The target was a bacterial N-acetylmuramoyl-L-alanine amidase.

Target sequence: MKLDLNKIINVPLDKAQYFQEENKKTQIYLHHTAGGGDAKAVSRFWNSNETRIATAFVIGHNGEIVQCFSSKHWAWHLGIDVEDFSKNGTAYQNLNKSSVGVEVCNYGQLRLKSGKFYNYTGGLVDPRNVTTLEKPFKGFVYWEKYTDAQIESLRQLVTYLCETYDIPKTYRDEIFQIDKEAFKGTHGIFTHNSVRKDKSDIYPCPRMIDMLKNL

Starting minibinder sequence: SEDEKFVLEPLFMLSSHLSEKEEEQLKEAMKHFPLKDNSESEEEFKKRFFKFLDKPLKKILKKKR

Computed backbone of the complex, before any changes:
């Protein structure tokens, strides 16, 4: 099923909160918000300051796709600098400009304490919304579940972006850790893990990986 | 606590997109954030927190790459 553009919810940022410069888009970076499930609230949060930190899209727990600005523009979303590139043997390039960022509303890793699951804020998480990984990812086995609605919305959105910008749909396991191909500017789909060792967005959810393999 | 939750979540959402150096600068600035006043409502606290972030973030992000 293709993305229905009429169902995208526009919650636009002030022009001061992103860059109007149009850029060729060669990469997609998948993020989690580290917050709650309301994608409109995420856009409003980014619009509460003038840092120009944002992504073009946010996907809420119900699968709603919020667009914050046109994906041909850009904002800061990777947190990378010259040293990150030199450590990976590549010349600096501003990958924020040449990529589309997509946020999935999700708190990330969870802790099990006394039979109950908690996110990093101390919020209680229903066990039905917990993914348990077979192998630990970055030291954690428990993660907030990506909903079926989020995975389907992400599938439709990523497919649309790949077709719009001629970005390869190829899946590689390497995207869940530092990936020199990302720093080289190689066209494709990446995660925040690909350029930041200290990040965990997105985690290697089997259902998400199956989706990415079948784009 | 609820006060820590109000500060922790927006800080994490924001810092996830900052470089390691920028995150260190933000953490240093946050040491000066006045804790919640007992007479302060949650809404007042949240507004003060977001207003507090504006200046340090502008300074941190001045040197855009």
């Amino acid at each position: 099923m293709k993305l229905d553009l009429n169902k995208i919810i526009n919650v636009p940022l002030d022009k001061a909160q992103y860059f109007q410069e149009e850029n060729k888009k060669t990469q997609i970076y998948l993020h989690h918000t580290a917050g709650g499930g309301d994608a409109k609230a995420v856009s409003r949060f980014w619009n509460s300051n003038e840092t120009r930190i944002a992504t073009a899209f946010v996907i809420g727990h119900n699968g709603e796709i919020v667009q914050c600005f046109s994906s041909k523009h850009w904002a800061w979303h990777l947190g990378i600098d010259v040293e990150d590139f030199s450590k990976n043997g590549t010349a600096y390039q501003n990958l924020n400009k040449s990529s589309v960022g997509v946020e999935v509303c999700n708190y990330g890793q969870l802790r099990l304490k006394s039979g109950k699951f908690y996110n990093y804020t101390g919020g209680l998480v229903d066990p039905r919304n917990v993914t348990t990984l077979e192998k630990p990812f970055k030291g954690f086995v428990y993660w907030e579940k990506y909903t079926d609605a989020q995975i389907e919305s992400l599938r439709q959105l990523v497919t649309y972006l790949c077709e719009t910008y001629d970005i390869p749909k190829t899946y590689r396991d390497e995207i869940f850790q530092i990936d020199k191909e990302a720093f080289k500017g190689t066209h494709g789909i990446f995660t925040h893990n690909s350029v930041r060792k200290d990040k965990s967005d997105i985690y290697p959810c089997p259902r998400m990986i199956d989706m990415l393999k079948n784009l | 606590s609820e006060d820590e939750k109000f500060v922790l979540e927006p800080l994490f959402m924001l810092s996830s997109h900052l470089s390691e150096k920028e995150e260190e600068q933000l953490k240093e600035a946050m040491k000066h954030f006045p804790l919640k006043d007992n007479s302060e409502s949650e809404e007042e606290f949240k507004k003060r927190f977001f207003k507090f972030l504006d200046k340090p973030l502008k300074k941190i992000l001045k040197k855009k790459r």

All structures and effects described here were computed, with each design judged at its predicted interface, and none was measured.

The first variant, K58R, left predicted affinity about the same. Lys58, in the binder's third helix, only grazed the target's Glu50, and arginine kept the positive charge but found no lasting partner. The starting design remained the parent sequence.

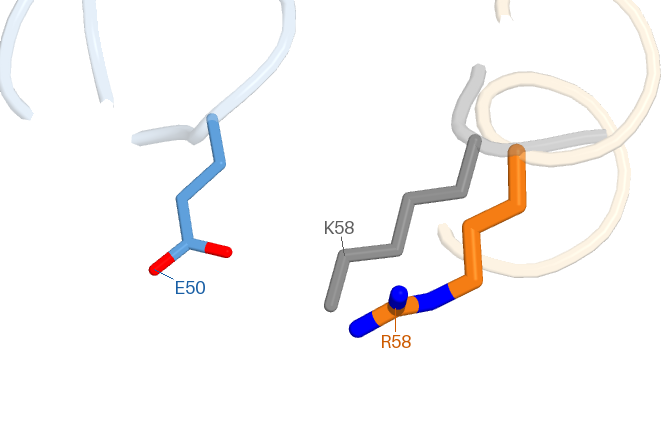
K58R beside the target's Glu50, with the old side chain in gray, the new one in orange and the target in blue. Only one of the repeated predictions is pictured each time, with dashes for its possible hydrogen bonds; the text goes by what most predictions agree on, which may be fewer bonds.

S15A, in the binder's first helix, made no appreciable difference to predicted binding and was not kept. Serine and alanine both just brushed the target's Lys199, suggesting that the hydroxyl contributed little.

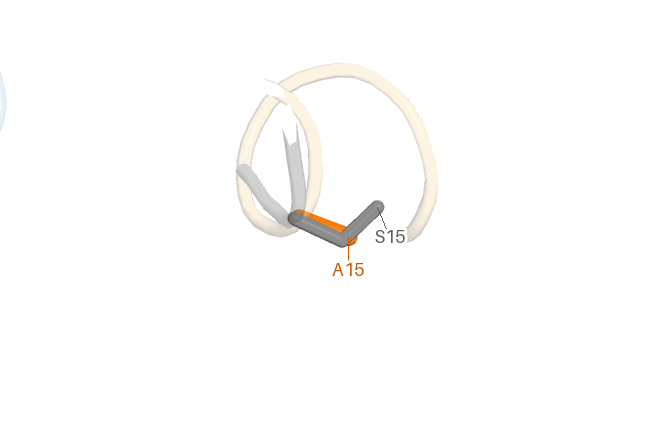
S15A, with no target residue close enough to be drawn.

At the next position, S16H gave a predicted gain. Serine had only skimmed the target's His192, Arg196 and Lys199. Histidine lay against the target's His32 and Asp201 and hydrogen-bonded to Asp201 and the backbone of His32, while its own backbone bonded to Lys199. The larger ring, which can donate and accept hydrogen bonds, probably reached polar partners that serine could not. This variant became the parent sequence.

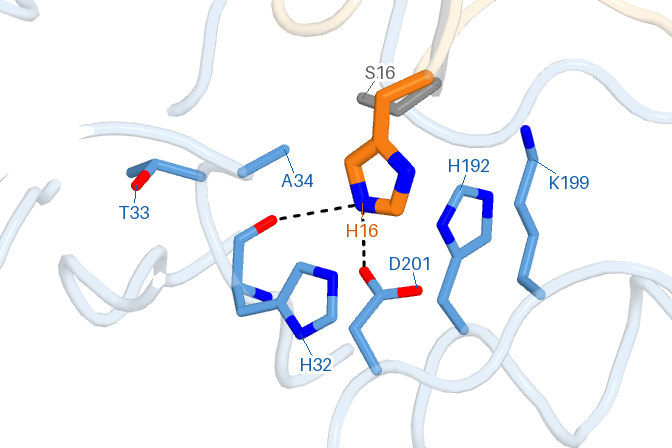
S16H among the target's His32, Thr33, Ala34, His192, Lys199 and Asp201.

With E9D, predicted affinity decreased sharply. Glu9, in the binder's first helix, had rested against the target's Gly35 and Tyr107, hydrogen-bonding to Tyr107 and the backbone of Gly36. With aspartate, the model could not place the binder reliably. The charge was unchanged, so a side chain one carbon shorter may simply have fallen short of these partners. Glu9 stayed.

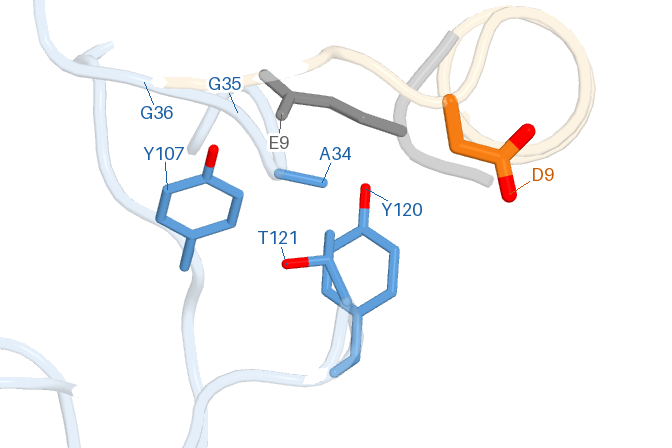
E9D near the target's Gly35, Gly36, Tyr107 and Tyr120.

L18Y made the binder far less likely to bind, by the model, and was discarded. Leu18, in the loop after the binder's first helix, had hydrogen-bonded through its backbone to the target's Arg196. Tyrosine has the same backbone atoms, so its bulky ring may have displaced the loop, although the variant yielded no dependable complex in which to check.

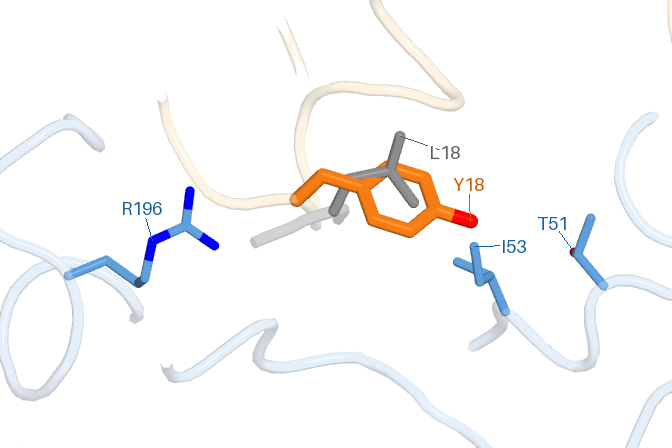
L18Y with the target's Thr51, Ile53 and Arg196.

S19Y, in the same loop, caused a large predicted loss. The binder's Ser19 had sat against the target's Gly79 and hydrogen-bonded to Asp81, whereas the tyrosine variant had no well-defined binding mode. Tyrosine carries its hydroxyl much farther out, on a ring that was plausibly too large here. Serine was retained.

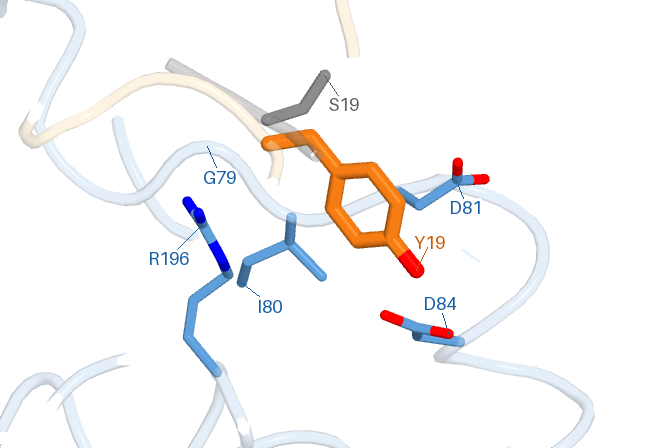
S19Y near the target's Gly79, Ile80, Asp81 and Arg196.

Predicted affinity held roughly steady with E23N, in the binder's second helix. Glu23 had formed a salt bridge with the target's Lys199 but also lay near the like-charged Asp198. Neutral asparagine made no persistent contact, so removing an attraction and a repulsion may have balanced out. Elsewhere, the binder's Asp54 and Lys58 came closer to the target's Glu50. The parent sequence was unchanged.

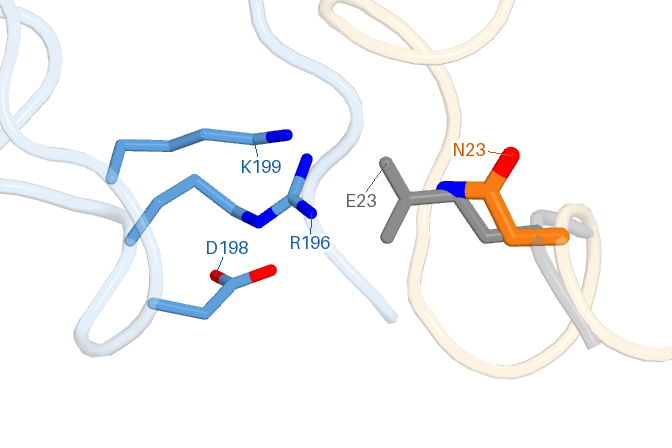
E23N with the target's Arg196, Asp198 and Lys199.

H17D was predicted to weaken binding greatly and was dropped. His17, at the end of the binder's first helix, had nestled against the target's His31 and Ile53, hydrogen-bonding to Glu103 and the backbone of His77. The aspartate variant could not be positioned with confidence. Losing the ring probably cost both packing and hydrogen bonds, and a negative charge near Glu103 may have added to the penalty.

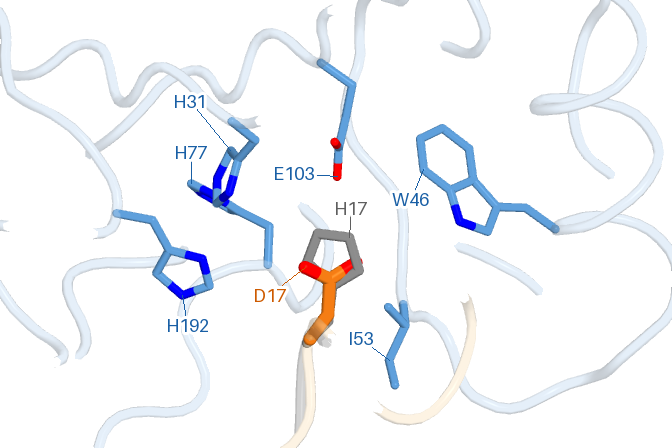
H17D among the target's His31, Trp46, Ile53, His77, Glu103 and His192.

The pair F12K+E20K increased predicted affinity. In the binder's first helix, Lys12 leaned on the target's Tyr120 as phenylalanine had, which lysine's long hydrocarbon stem allows. In the second helix, Glu20 had been close to the target's acidic Asp81 and Asp198, and lysine kept the Asp198 contact without the like-charge pairing. Relief of that repulsion was a plausible cause, even though the binder's Asp54 now approached the target's Glu50, but neither mutation was tested alone. Both joined S16H in the parent sequence.

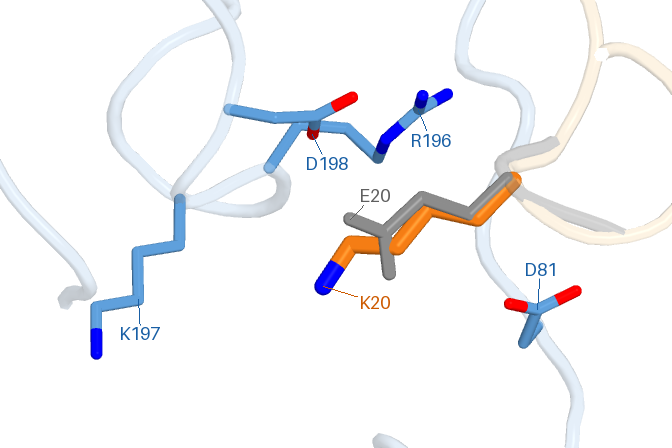
E20K near the target's Asp81, Arg196, Lys197 and Asp198.

E9Y+K58L produced a steep predicted loss, and neither mutation was kept. In the parent sequence, Glu9 hydrogen-bonded to the target's Gly36 and Tyr107, and Lys58 now formed a salt bridge with the target's Glu50. The variant gave no trustworthy complex. Either mutation could have contributed, though the result was consistent with E9D in suggesting that position 9 needed glutamate's particular reach and shape.

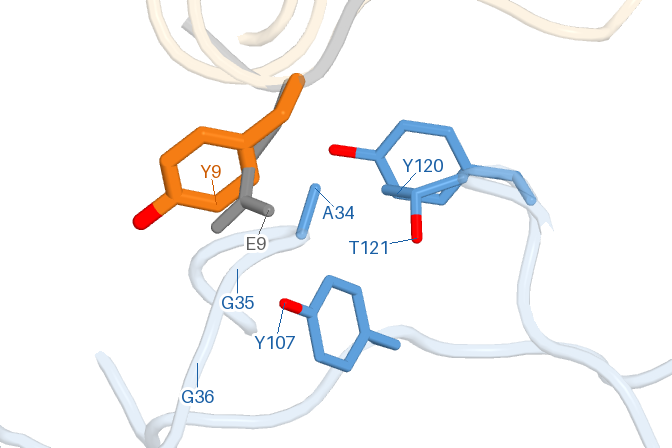
E9Y near the target's Gly35, Gly36, Tyr107 and Tyr120.

F50H, in the binder's third helix, was about as likely to bind as the parent sequence, by the model. Phe50 had rested on the target's Phe45, while the more polar histidine only brushed Phe45 and Ser48. The binder's Asp54 also moved away from the target's Glu50, perhaps offsetting the looser packing. Phe50 was retained.

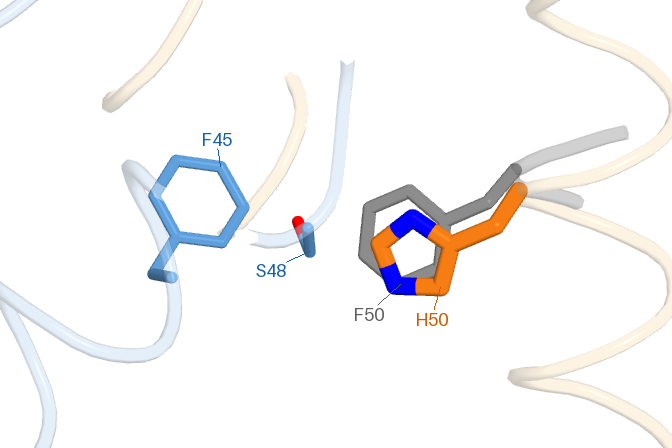
F50H with the target's Phe45 and Ser48.

H16T decreased predicted affinity, so His16 stayed. Threonine lost the histidine's hydrogen bonds to the target's His32, Lys199 and Asp201, keeping only glancing contacts with His32, His192, Arg196 and Lys199. It behaved much like the original serine, supporting the idea that a short hydroxyl side chain could not span this site.

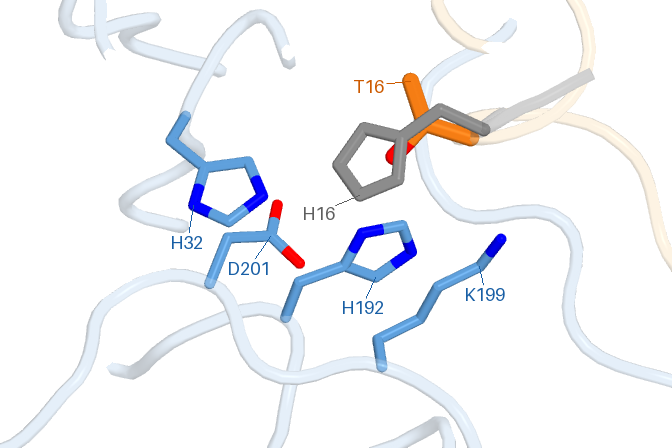
H16T among the target's His32, His192, Lys199 and Asp201.

L8I brought neither a clear predicted gain nor a loss and was not adopted. In the binder's first helix, isoleucine sat more closely against the target's Tyr120 and Thr121 than leucine had, but this extra contact evidently counted for little.

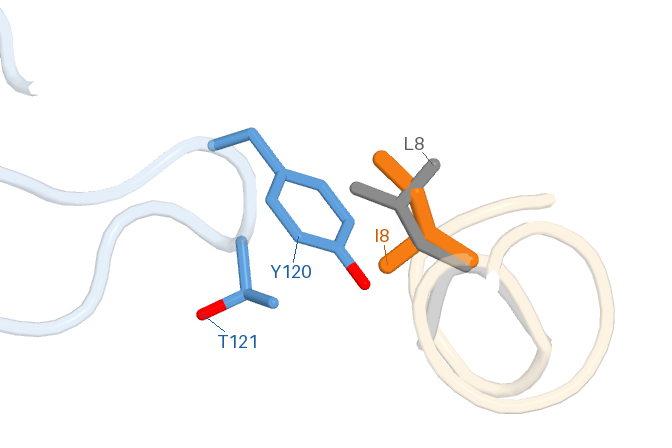
L8I beside the target's Tyr120 and Thr121.

K21R+L57Q was predicted to weaken binding. Lys21, in the binder's second helix, had contacted the target's Asp81 and formed a salt bridge with Glu83, while arginine merely grazed Asp81. In the third helix, Gln57 still met the target's Thr51 as leucine had, but the binder's Lys64 lost contact with the target's Trp76. A new hydrogen bond from the binder's Asp54 to the backbone of the target's Glu50 apparently did not compensate. The loss could not be assigned to either mutation, and both were set aside.

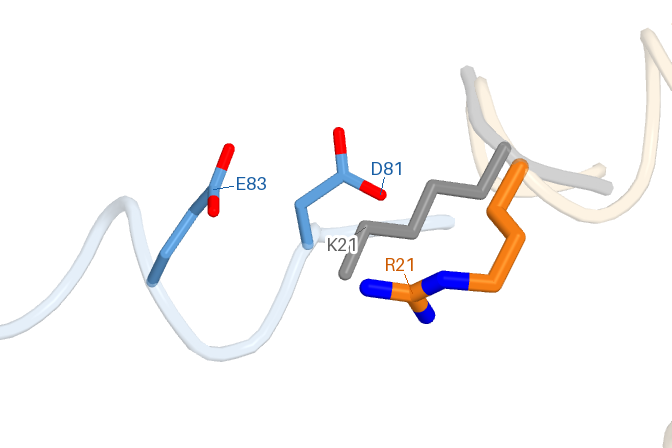
K21R with the target's Asp81 and Glu83.

With H17S+L57K, the model rated binding far less likely, and the parent sequence stood. The binder's His17 had engaged the target's His31, Ile53, His77 and Glu103, and Leu57 had lain against the target's Thr51. No reliable arrangement emerged for the variant. Given H17D, removal of the histidine ring could have been enough, but a charge at position 57 might also have hurt.

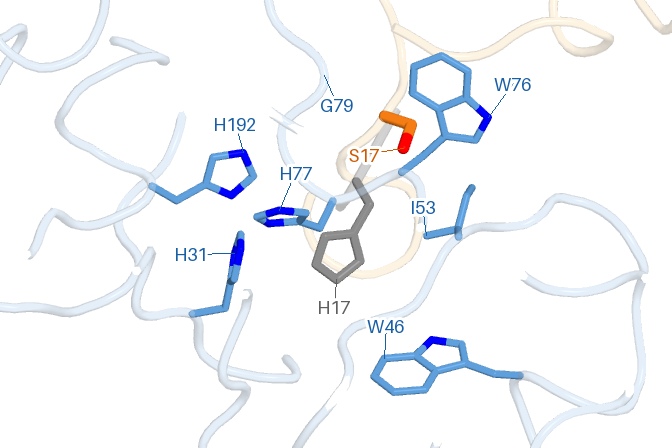
H17S among the target's His31, Trp46, Ile53, His77 and His192.

P10K was predicted to strengthen binding. Proline and lysine both rested against the target's Phe45, while the binder's Ser19 lost its contacts with the target's Gly79 and Asp81, and Lys21 lost its salt bridge to the target's Glu83. The contacts therefore did not explain the gain. One possibility was a more regular first helix, since proline lacks the backbone NH used in helical hydrogen bonds. P10K entered the parent sequence.

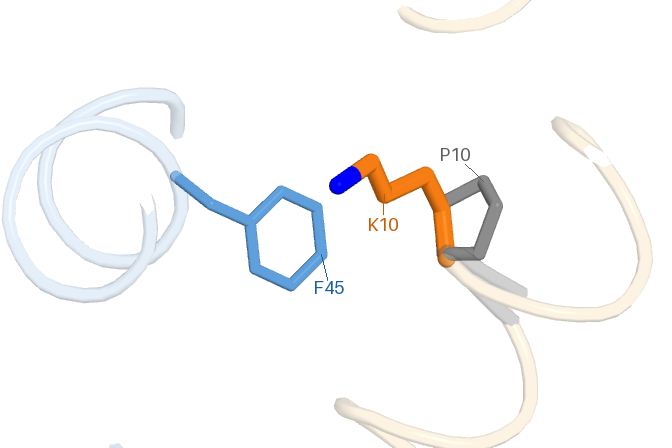
P10K beside the target's Phe45.

L14I left predicted binding essentially unchanged and was not carried forward. Both side chains, in the binder's first helix, contacted the target's Phe45, which seemed to accept either hydrophobic shape.

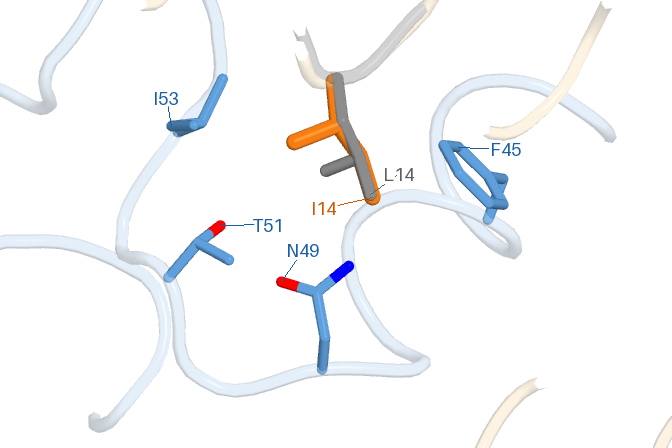
L14I with the target's Phe45, Asn49, Thr51 and Ile53.

The best design overall carried P10K+F12K+S16H+E20K. It had a confidently modelled interface and a large predicted gain over the starting design.

Final minibinder sequence: SEDEKFVLEKLKMLSHHLSKKEEEQLKEAMKHFPLKDNSESEEEFKKRFFKFLDKPLKKILKKKR

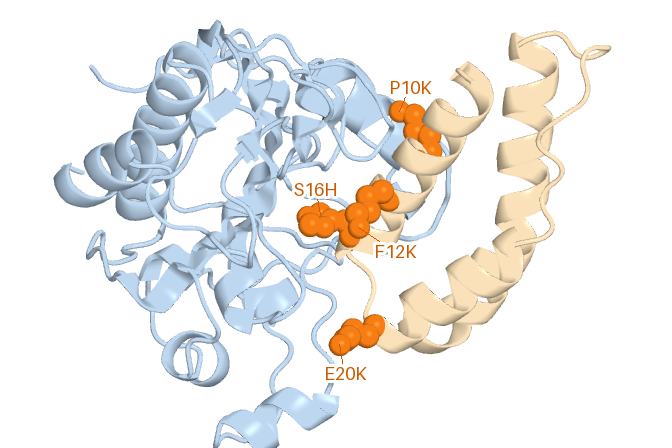
The final complex, with the target in pale blue, the binder in pale orange and the side chains that differ from the start as orange spheres.

Overall, the predictions favored a binder anchored by its first helix. They favored glutamate at position 9 to reach the target's Tyr107, histidine at 16 to bond with the target's His32 and Asp201, and histidine at 17 to meet the target's His31, Ile53, His77 and Glu103. Hydrophobic side chains at binder positions 13 and 14 covered the target's Phe45, although Met13 was never varied. Lysine was preferred to proline at 10, and lysines at 12 and 20, tested only together, suited the target's Tyr120 and acidic Asp198. The substitutions tried singly at binder positions 8, 14, 15, 23, 50 and 58 mattered little. The predictions argued against shortening Glu9, replacing either histidine with a small polar or acidic residue, and putting a bulky tyrosine in the loop at 18 or 19.